# Nanobody substitutions against a Chloroflexota nucleotidyltransferase

A tryptophan, with its broad indole ring, lies on a helical stretch of the target among glutamates, a leucine and a phenylalanine. The target is a nucleotidyltransferase from unclassified Chloroflexota, possibly a single domain of it, and the binder is a 113-residue nanobody (VHH). All structures and binding effects described here come from computation, not experiment.

Target sequence: MKKEKIAESNLSLVQKFKQRLSAITGDVQIILFGSTARGDATEGSDIDICIIVPNLDRNIRDIILEIAWELSFEGGRVIAPVIVERKEIETGLLRFSPFFQTVTKEGIRV

Starting nanobody: QVQLQESGGGLVQPGGSLRLSCAASGTTLRYYPFGWYRQAPGKERELVASISARSRTKYAESVEGRFTISRDNVKNTLYLQMNSLKPEDTAMYYCRDFRSGSWGQGTQVTVSS

Predicted starting complex, target first:
Amino acid sequence: MKKEKIAESNLSLVQKFKQRLSAITGDVQIILFGSTARGDATEGSDIDICIIVPNLDRNIRDIILEIAWELSFEGGRVIAPVIVERKEIETGLLRFSPFFQTVTKEGIRV
Amino acid sequence: QVQLQESGGGLVQPGGSLRLSCAASGTTLRYYPFGWYRQAPGKERELVASISARSRTKYAESVEGRFTISRDNVKNTLYLQMNSLKPEDTAMYYCRDFRSGSWGQGTQVTVSS
Repeated sequence: MKKEKIAESNLSLVQKFKQRLSAITGDVQIILFGSTARGDATEGSDIDICIIVPNLDRNIRDIILEIAWELSFEGGRVIAPVIVERKEIETGLLRFSPFFQTVTKEGIRV
Repeated sequence: QVQLQESGGGLVQPGGSLRLSCAASGTTLRYYPFGWYRQAPGKERELVASISARSRTKYAESVEGRFTISRDNVKNTLYLQMNSLKPEDTAMYYCRDFRSGSWGQGTQVTVSS
């Protein structure tokens, strides 16, 4: 499969993820990062997404992981969510982490 | 660092049973989804069974009703119980941590008379 088709397929799957999550909870931001965002994903690559929620608790974390699991099964690719609370980025130390610097530099808002 | 070690494969007659194990370190089975894949010679790896963080399970149609995925959170070990084995189940079996994308080295299952 050409890299362009892989990136389009991966983005389409992430858009389905956003649609399902938005039906359950609003006010979430999803940023695609990693190899898909850089344009070098292969058929074996995971789909890395950063999910920014206003309030993180066990219920919302479990919902996100379940949707990712279901869509990974349907799409034949693993969706790998990293879940962060909005205030950790806005006022916390996470905004300075190598992880968040990567997401900010190469990420694509979905 | 995530490390996954499969074991439990072997040679078995059609209709037989095997239980595969995947010992994990550097990750936590309790909190993350995991899956079993298999790869027959000349074919791509295919997802056979998966278990979500909330212990929901899904199976490929070809193994549903015969295979059972489970985990032991104390031992941090993933299992695949394979019953009613068929020659078509012959493959190298791998576990995968869906959070990290890490694979094990695999364990061979051979079903032949």

Residues are numbered sequentially along each chain, not by an antibody scheme. Substitutions are always in the binder, and each step is compared with the current lead, the best design so far. The first lead is the starting nanobody, which cannot be placed on the target with confidence.

## Step 1: I51V/R56F/Y59I

The I51V/R56F/Y59I variant is predicted to show weaker binding than the current lead. Within CDR2, it shortens an aliphatic side chain, trades a positive charge for an aromatic ring and removes a phenol. Neither design has a reliable position on the target, so contacts cannot explain the decline, and the set is dropped.

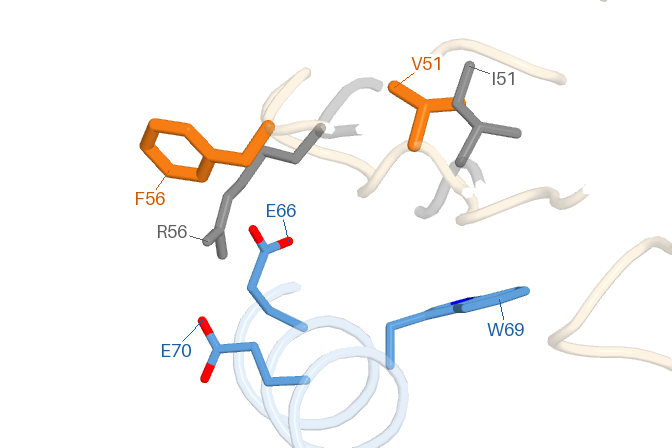
R56F and I51V are shown with target Glu66, Trp69 and Glu70, with old side chains in gray, new ones in orange and target residues in blue. Throughout, dashed lines are the polar contacts of just the one model drawn; the text goes by what most predictions agree on, which may be fewer bonds.

## Step 2: S50N/T57W/Y59G

If S50N/T57W/Y59G is applied, binding is predicted to go down. Two small hydroxyl-bearing residues of CDR2 become larger, while the binder's Tyr59 loses its side chain altogether. The binding mode remains uncertain and the lead is unchanged.

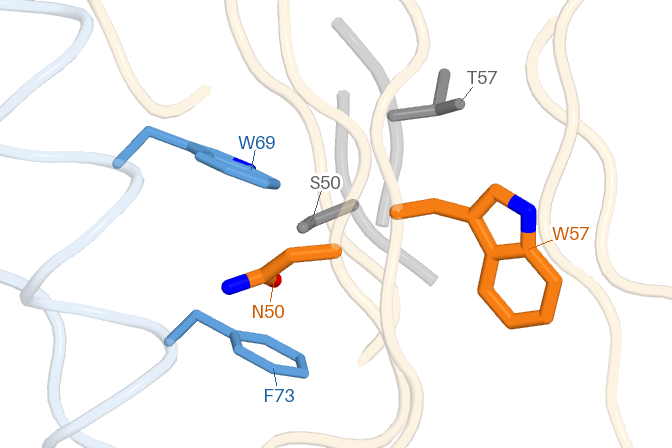
S50N and T57W are shown with target Trp69 and Phe73.

## Step 3: S50V/S52L/G101N

The S50V/S52L/G101N variant is expected to bind less tightly than the current lead. Two CDR2 serines give up their hydroxyls for hydrophobic groups, and a CDR3 glycine gains an amide. The added greasy surface yields no dependable pose, and the variant is set aside.

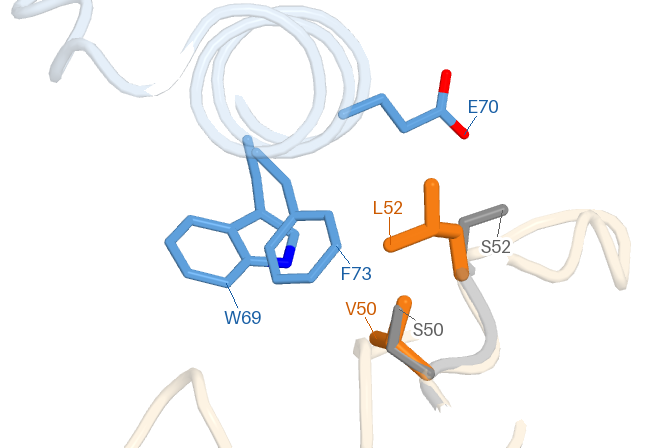
S52L and S50V appear with target Trp69, Glu70 and Phe73, with the old binder overlaid on the new pose.

## Step 4: R54H/K58L/F98L

If R54H/K58L/F98L is made, predicted binding is poorer. CDR2 loses two long basic side chains and CDR3 loses an aromatic ring. Less positive charge could be a drawback against a glutamate-bearing helix, but there is no trustworthy interface to check this against. The starting design stays.

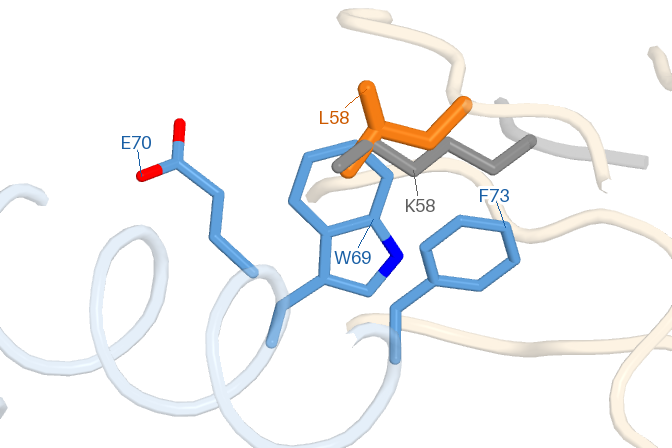
K58L is shown with target Trp69, Glu70 and Phe73.

## Step 5: S50N/R54L/T57A

In the S50N/R54L/T57A variant, the modelled interaction with the target is weakened. These CDR2 substitutions enlarge a serine to an amide, remove a charge and trim a threonine. Placement is still unresolved, so no single cause can be identified, and none of the three is retained.

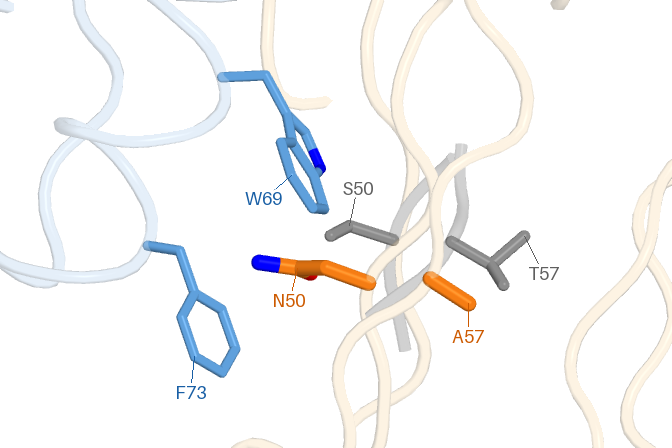
S50N and T57A are shown with target Trp69 and Phe73.

## Step 6: P33I/A53G/K58I

P33I/A53G/K58I seems to diminish predicted affinity. Replacing the CDR1 proline and putting glycine in CDR2 may loosen both loops, and a CDR2 lysine loses its charge as well. With no credible pose this is conjecture, and the lead stands.

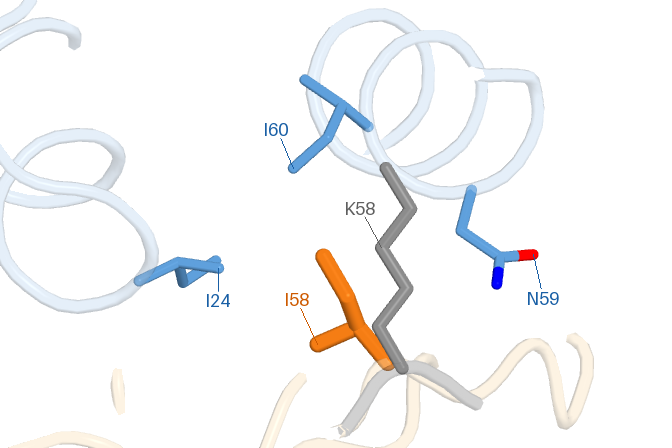
K58I appears with target Ile24, Asn59 and Ile60, with the old binder overlaid on the new pose.

## Step 7: A53P/F98W/G101L

The A53P/F98W/G101L variant is predicted to show stronger binding than the current lead, and it replaces that design. The nanobody now settles into a defined position. In CDR3, Trp98 rests against target Trp69 and Ser72 on the helix and Val78 in a nearby loop. In CDR2, Pro53 lies against target Leu65, while the binder's Leu101 makes no persistent contact.

The larger ring at position 98 plausibly spans helix and loop better than phenylalanine, and proline may stiffen CDR2. The three substitutions arrive together, however, so none can take the credit alone.

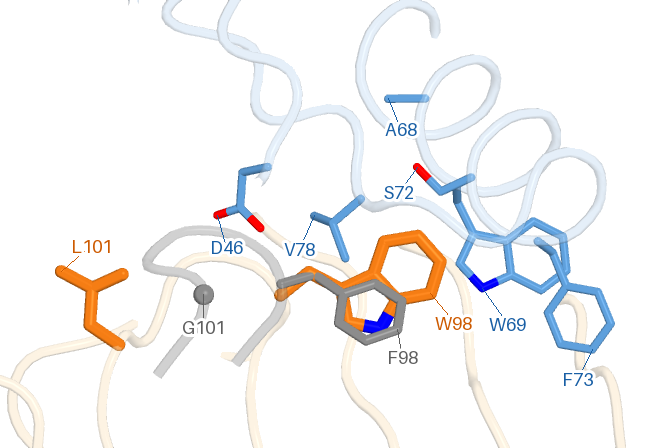
F98W and G101L are shown with target Asp46, Ala68, Trp69, Ser72, Phe73 and Val78.

## Step 8: P33L/S50L/R56N

If P33L/S50L/R56N is applied, computed binding goes down sharply. All three positions meet target Trp69 in the lead: the binder's Pro33 leans on it, Ser50 hydrogen-bonds to it, and Arg56 lies along it. Arg56 also forms salt bridges with target Glu66 and Glu70.

The variant loses its defined pose and is discarded. Leucine cannot supply the serine's hydroxyl, and asparagine lacks the arginine's reach and charge, so either loss could contribute, as could crowding around the indole.

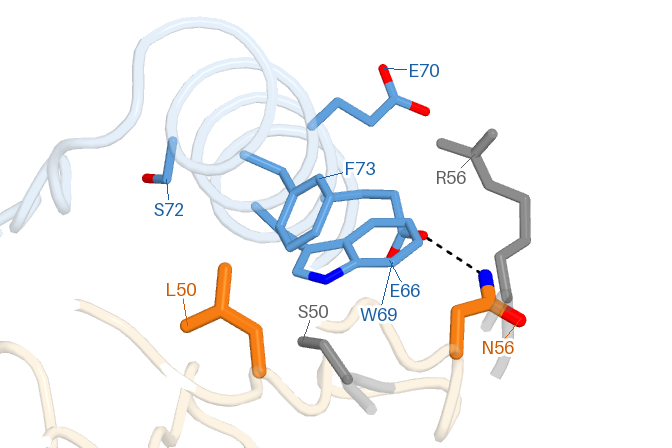
R56N and S50L are shown with target Glu66, Trp69, Glu70, Ser72 and Phe73.

## Step 9: P53R

The P53R variant is expected to bind about as well as the current lead. The CDR2 arginine keeps the proline's contact with target Leu65 and adds a salt bridge to target Asp62. Elsewhere, binder Ser50 reaches target Phe73, binder Arg96 pairs with target Asp46, and binder Trp98 meets target Leu65, but the backbone hydrogen bond from binder Arg54 to target Glu66 disappears.

The additions bring no net benefit, perhaps because exposed salt bridges are worth little in competition with water. Pro53 is kept, although proline is evidently not required here.

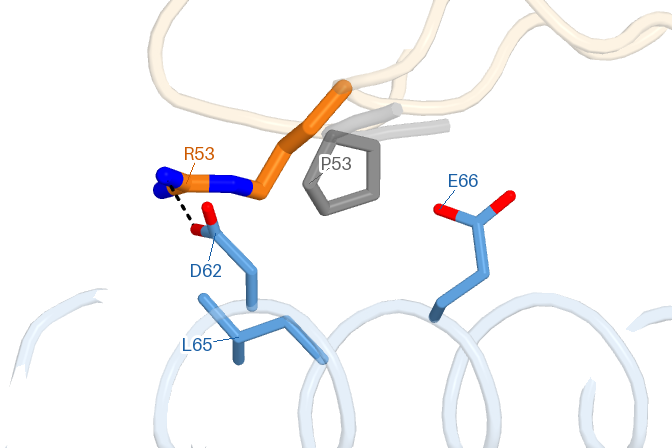
P53R is shown with target Asp62, Leu65 and Glu66.

## Step 10: P33S

If P33S is made, binding is predicted to be far better, and this variant becomes the lead. Serine at this CDR1 position sits against target Trp69, as proline does. The new contacts arise elsewhere: binder Ser50 with target Phe73, and binder Arg96 and Leu101 with target Asp46, the arginine through a salt bridge.

A small residue without proline's backbone constraint may let the binder seat more closely around the indole. This would fit the poor results with bulkier isoleucine and leucine, though both came with other substitutions. The Ser50 and Arg96 contacts also appear with P53R, so they alone do not explain the large gain.

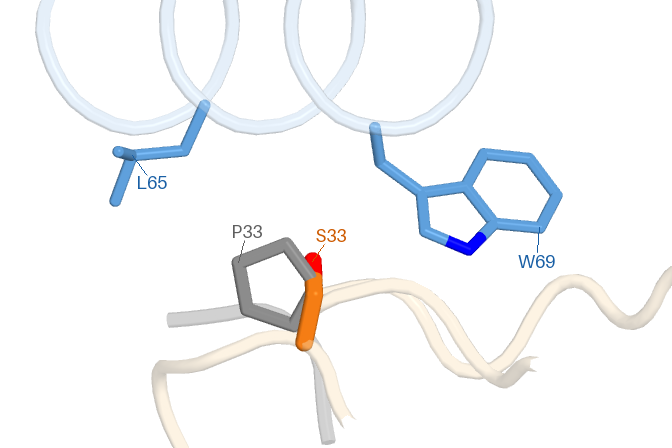
P33S is shown with target Leu65 and Trp69.

## Step 11: Y31F

In the Y31F variant, the predicted interaction is preserved. Both rings at this CDR1 position only graze target Leu65, which suggests that the hydroxyl does little at the interface. Binder Pro53 loses its contact with Leu65 at no evident cost. The substitution is not adopted at this step.

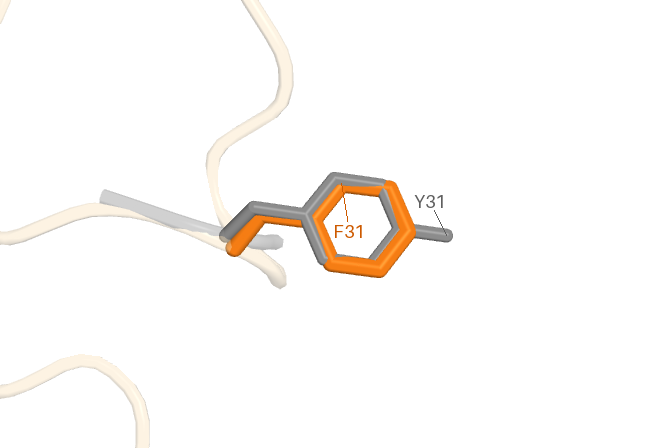
Y31F is shown alone, with no target residue close enough to draw.

## Step 12: S50D/R56F/Y59N

S50D/R56F/Y59N seems to diminish modelled affinity greatly. In the lead, binder Ser50 hydrogen-bonds to target Trp69 and touches Phe73, binder Arg56 bridges target Glu66 and Glu70 while flanking Trp69, and binder Tyr59 just brushes target Phe73.

The variant can no longer be placed reliably and is rejected. A likely reason is that CDR2 loses a positive charge and gains a negative one while facing an acidic helix, although the individual effects cannot be separated.

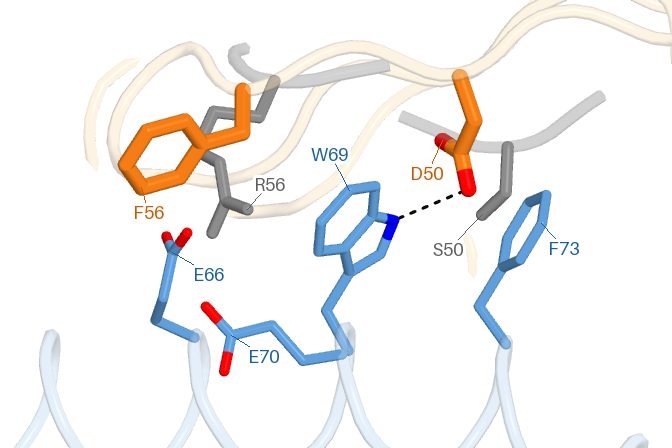
R56F and S50D are shown with target Glu66, Trp69, Glu70 and Phe73.

## Step 13: Y31F/F34Y/R99N

The Y31F/F34Y/R99N variant is predicted to bind more tightly than the current lead, and all three substitutions are carried forward. Binder Phe31 skims target Arg58 as well as Leu65. Position 34 in CDR1 and position 99 in CDR3 have no lasting target contact before or after, while binder Leu101 gains one with target Ala80 on a strand.

Since Y31F alone is neutral in the same background, the gain presumably involves F34Y, R99N or the combination. An indirect effect on loop shape is possible, but the contacts do not settle it.

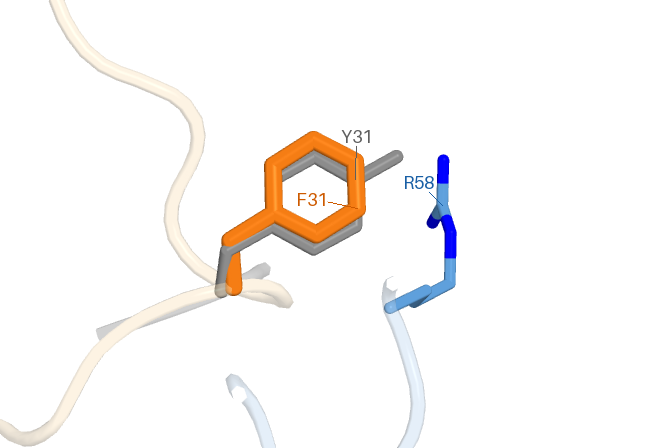
Y31F is shown with target Arg58.

## Step 14: S50I/K58F/W98T

If S50I/K58F/W98T is applied, predicted binding drops steeply. In the lead, binder Ser50 and Lys58 both lie against target Trp69 and Phe73, with the serine hydrogen-bonded to Trp69 and the lysine salt-bridged to target Glu70. Binder Trp98 covers target Trp69, Ser72 and Val78.

The substitutions remove a hydroxyl, a charge and a large ring at once, and the pose becomes uncertain. Extra hydrophobicity in CDR2 apparently cannot compensate, and the lead is retained.

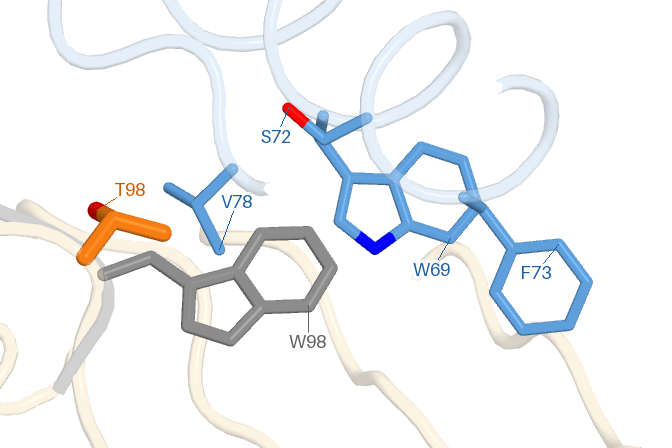
W98T appears with target Trp69, Ser72, Phe73 and Val78, with the variant overlaid on the earlier design's pose.

## Step 15: R96T

The R96T variant is expected to bind far less tightly than the current lead. Arg96, in CDR3, forms a salt bridge with Asp46 in a target loop, and threonine is too short and lacks the charge to do so. No well-defined pose remains, so the arginine stays.

This single substitution ties the loss to position 96. The step 7 design holds a pose without that salt bridge, however, so the arginine may also support the shape of CDR3.

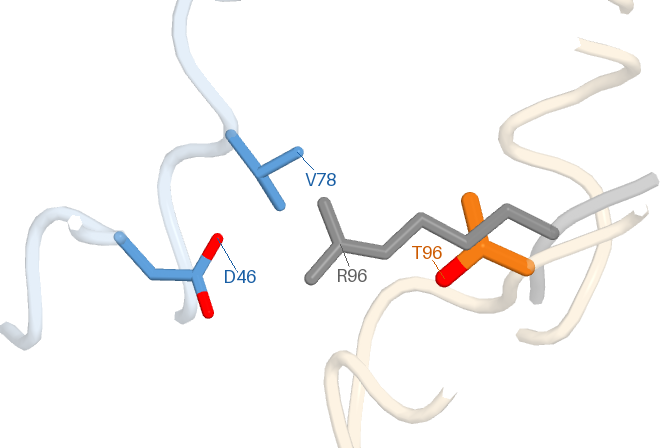
R96T is shown with target Asp46 and Val78.

## Step 16: T57R

If T57R is made, predicted binding is comparable. Threonine and arginine at this CDR2 position each make only glancing contact with target Trp69, and the new charge finds no partner. Positive charge seems to need suitable placement to help, and Thr57 is kept.

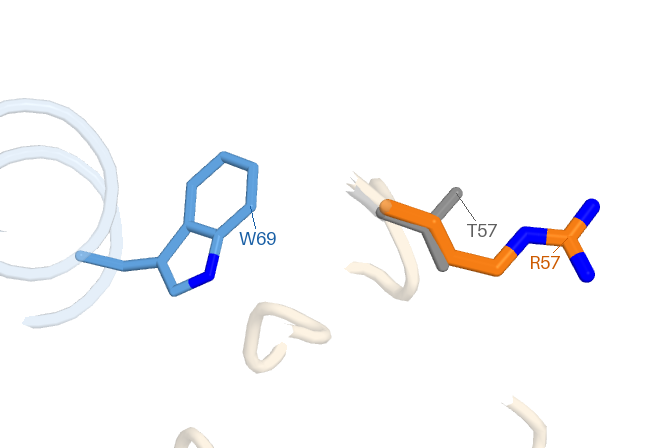
T57R is shown with target Trp69.

## Resulting design

The best design overall comes from step 13 and carries Y31F/P33S/F34Y/A53P/F98W/R99N/G101L. It is predicted to bind far better than the starting nanobody, with a confidently modelled interface.

Final nanobody: QVQLQESGGGLVQPGGSLRLSCAASGTTLRFYSYGWYRQAPGKERELVASISPRSRTKYAESVEGRFTISRDNVKNTLYLQMNSLKPEDTAMYYCRDWNSLSWGQGTQVTVSS

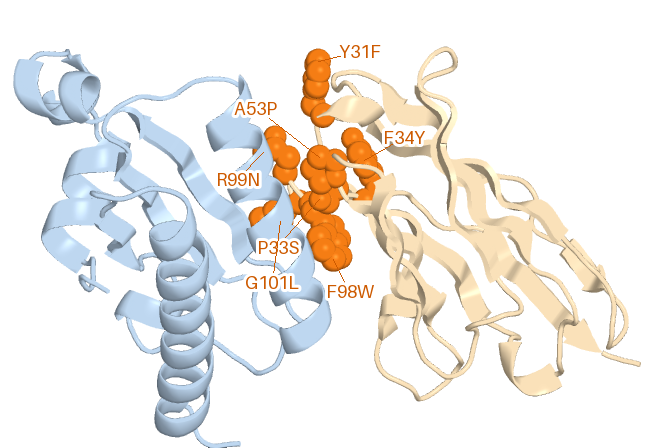
The whole final complex is shown with the target in pale blue, the binder in pale orange and side chains that differ from the start as orange spheres.

## What the target wants from a binder

The predictions favor a binder that surrounds target Trp69 with small serines at positions 33, 50 and 52, long basic side chains at 56 and 58, and a large aromatic ring at 98. Binder Arg56 and Lys58 appear to suit this helix because they can lie along its aromatic surface while reaching its glutamates. Binder Ser52 and the Arg54 backbone add hydrogen bonds to target Glu66.

Around this core, the models favor arginine at 96 opposite target Asp46. Hydrophobic contacts complete the interface: binder Tyr32 with target Leu65, framework Leu47 with target Phe73, and binder Leu101 with target Asp46, Val78 and Ala80. Single substitutions most directly support Ser33 and Arg96, whereas positions 31, 53 and 57 tolerate the alternatives tried singly. Binder Arg30 remains near the like-charged target Arg58, an untested possible liability.

The predictions disfavor proline at 33 and threonine at 96. Less certainly, because the evidence comes from combined substitutions, they argue against larger or acidic residues at 50, loss of positive charge at 56 or 58, and a smaller side chain at 98.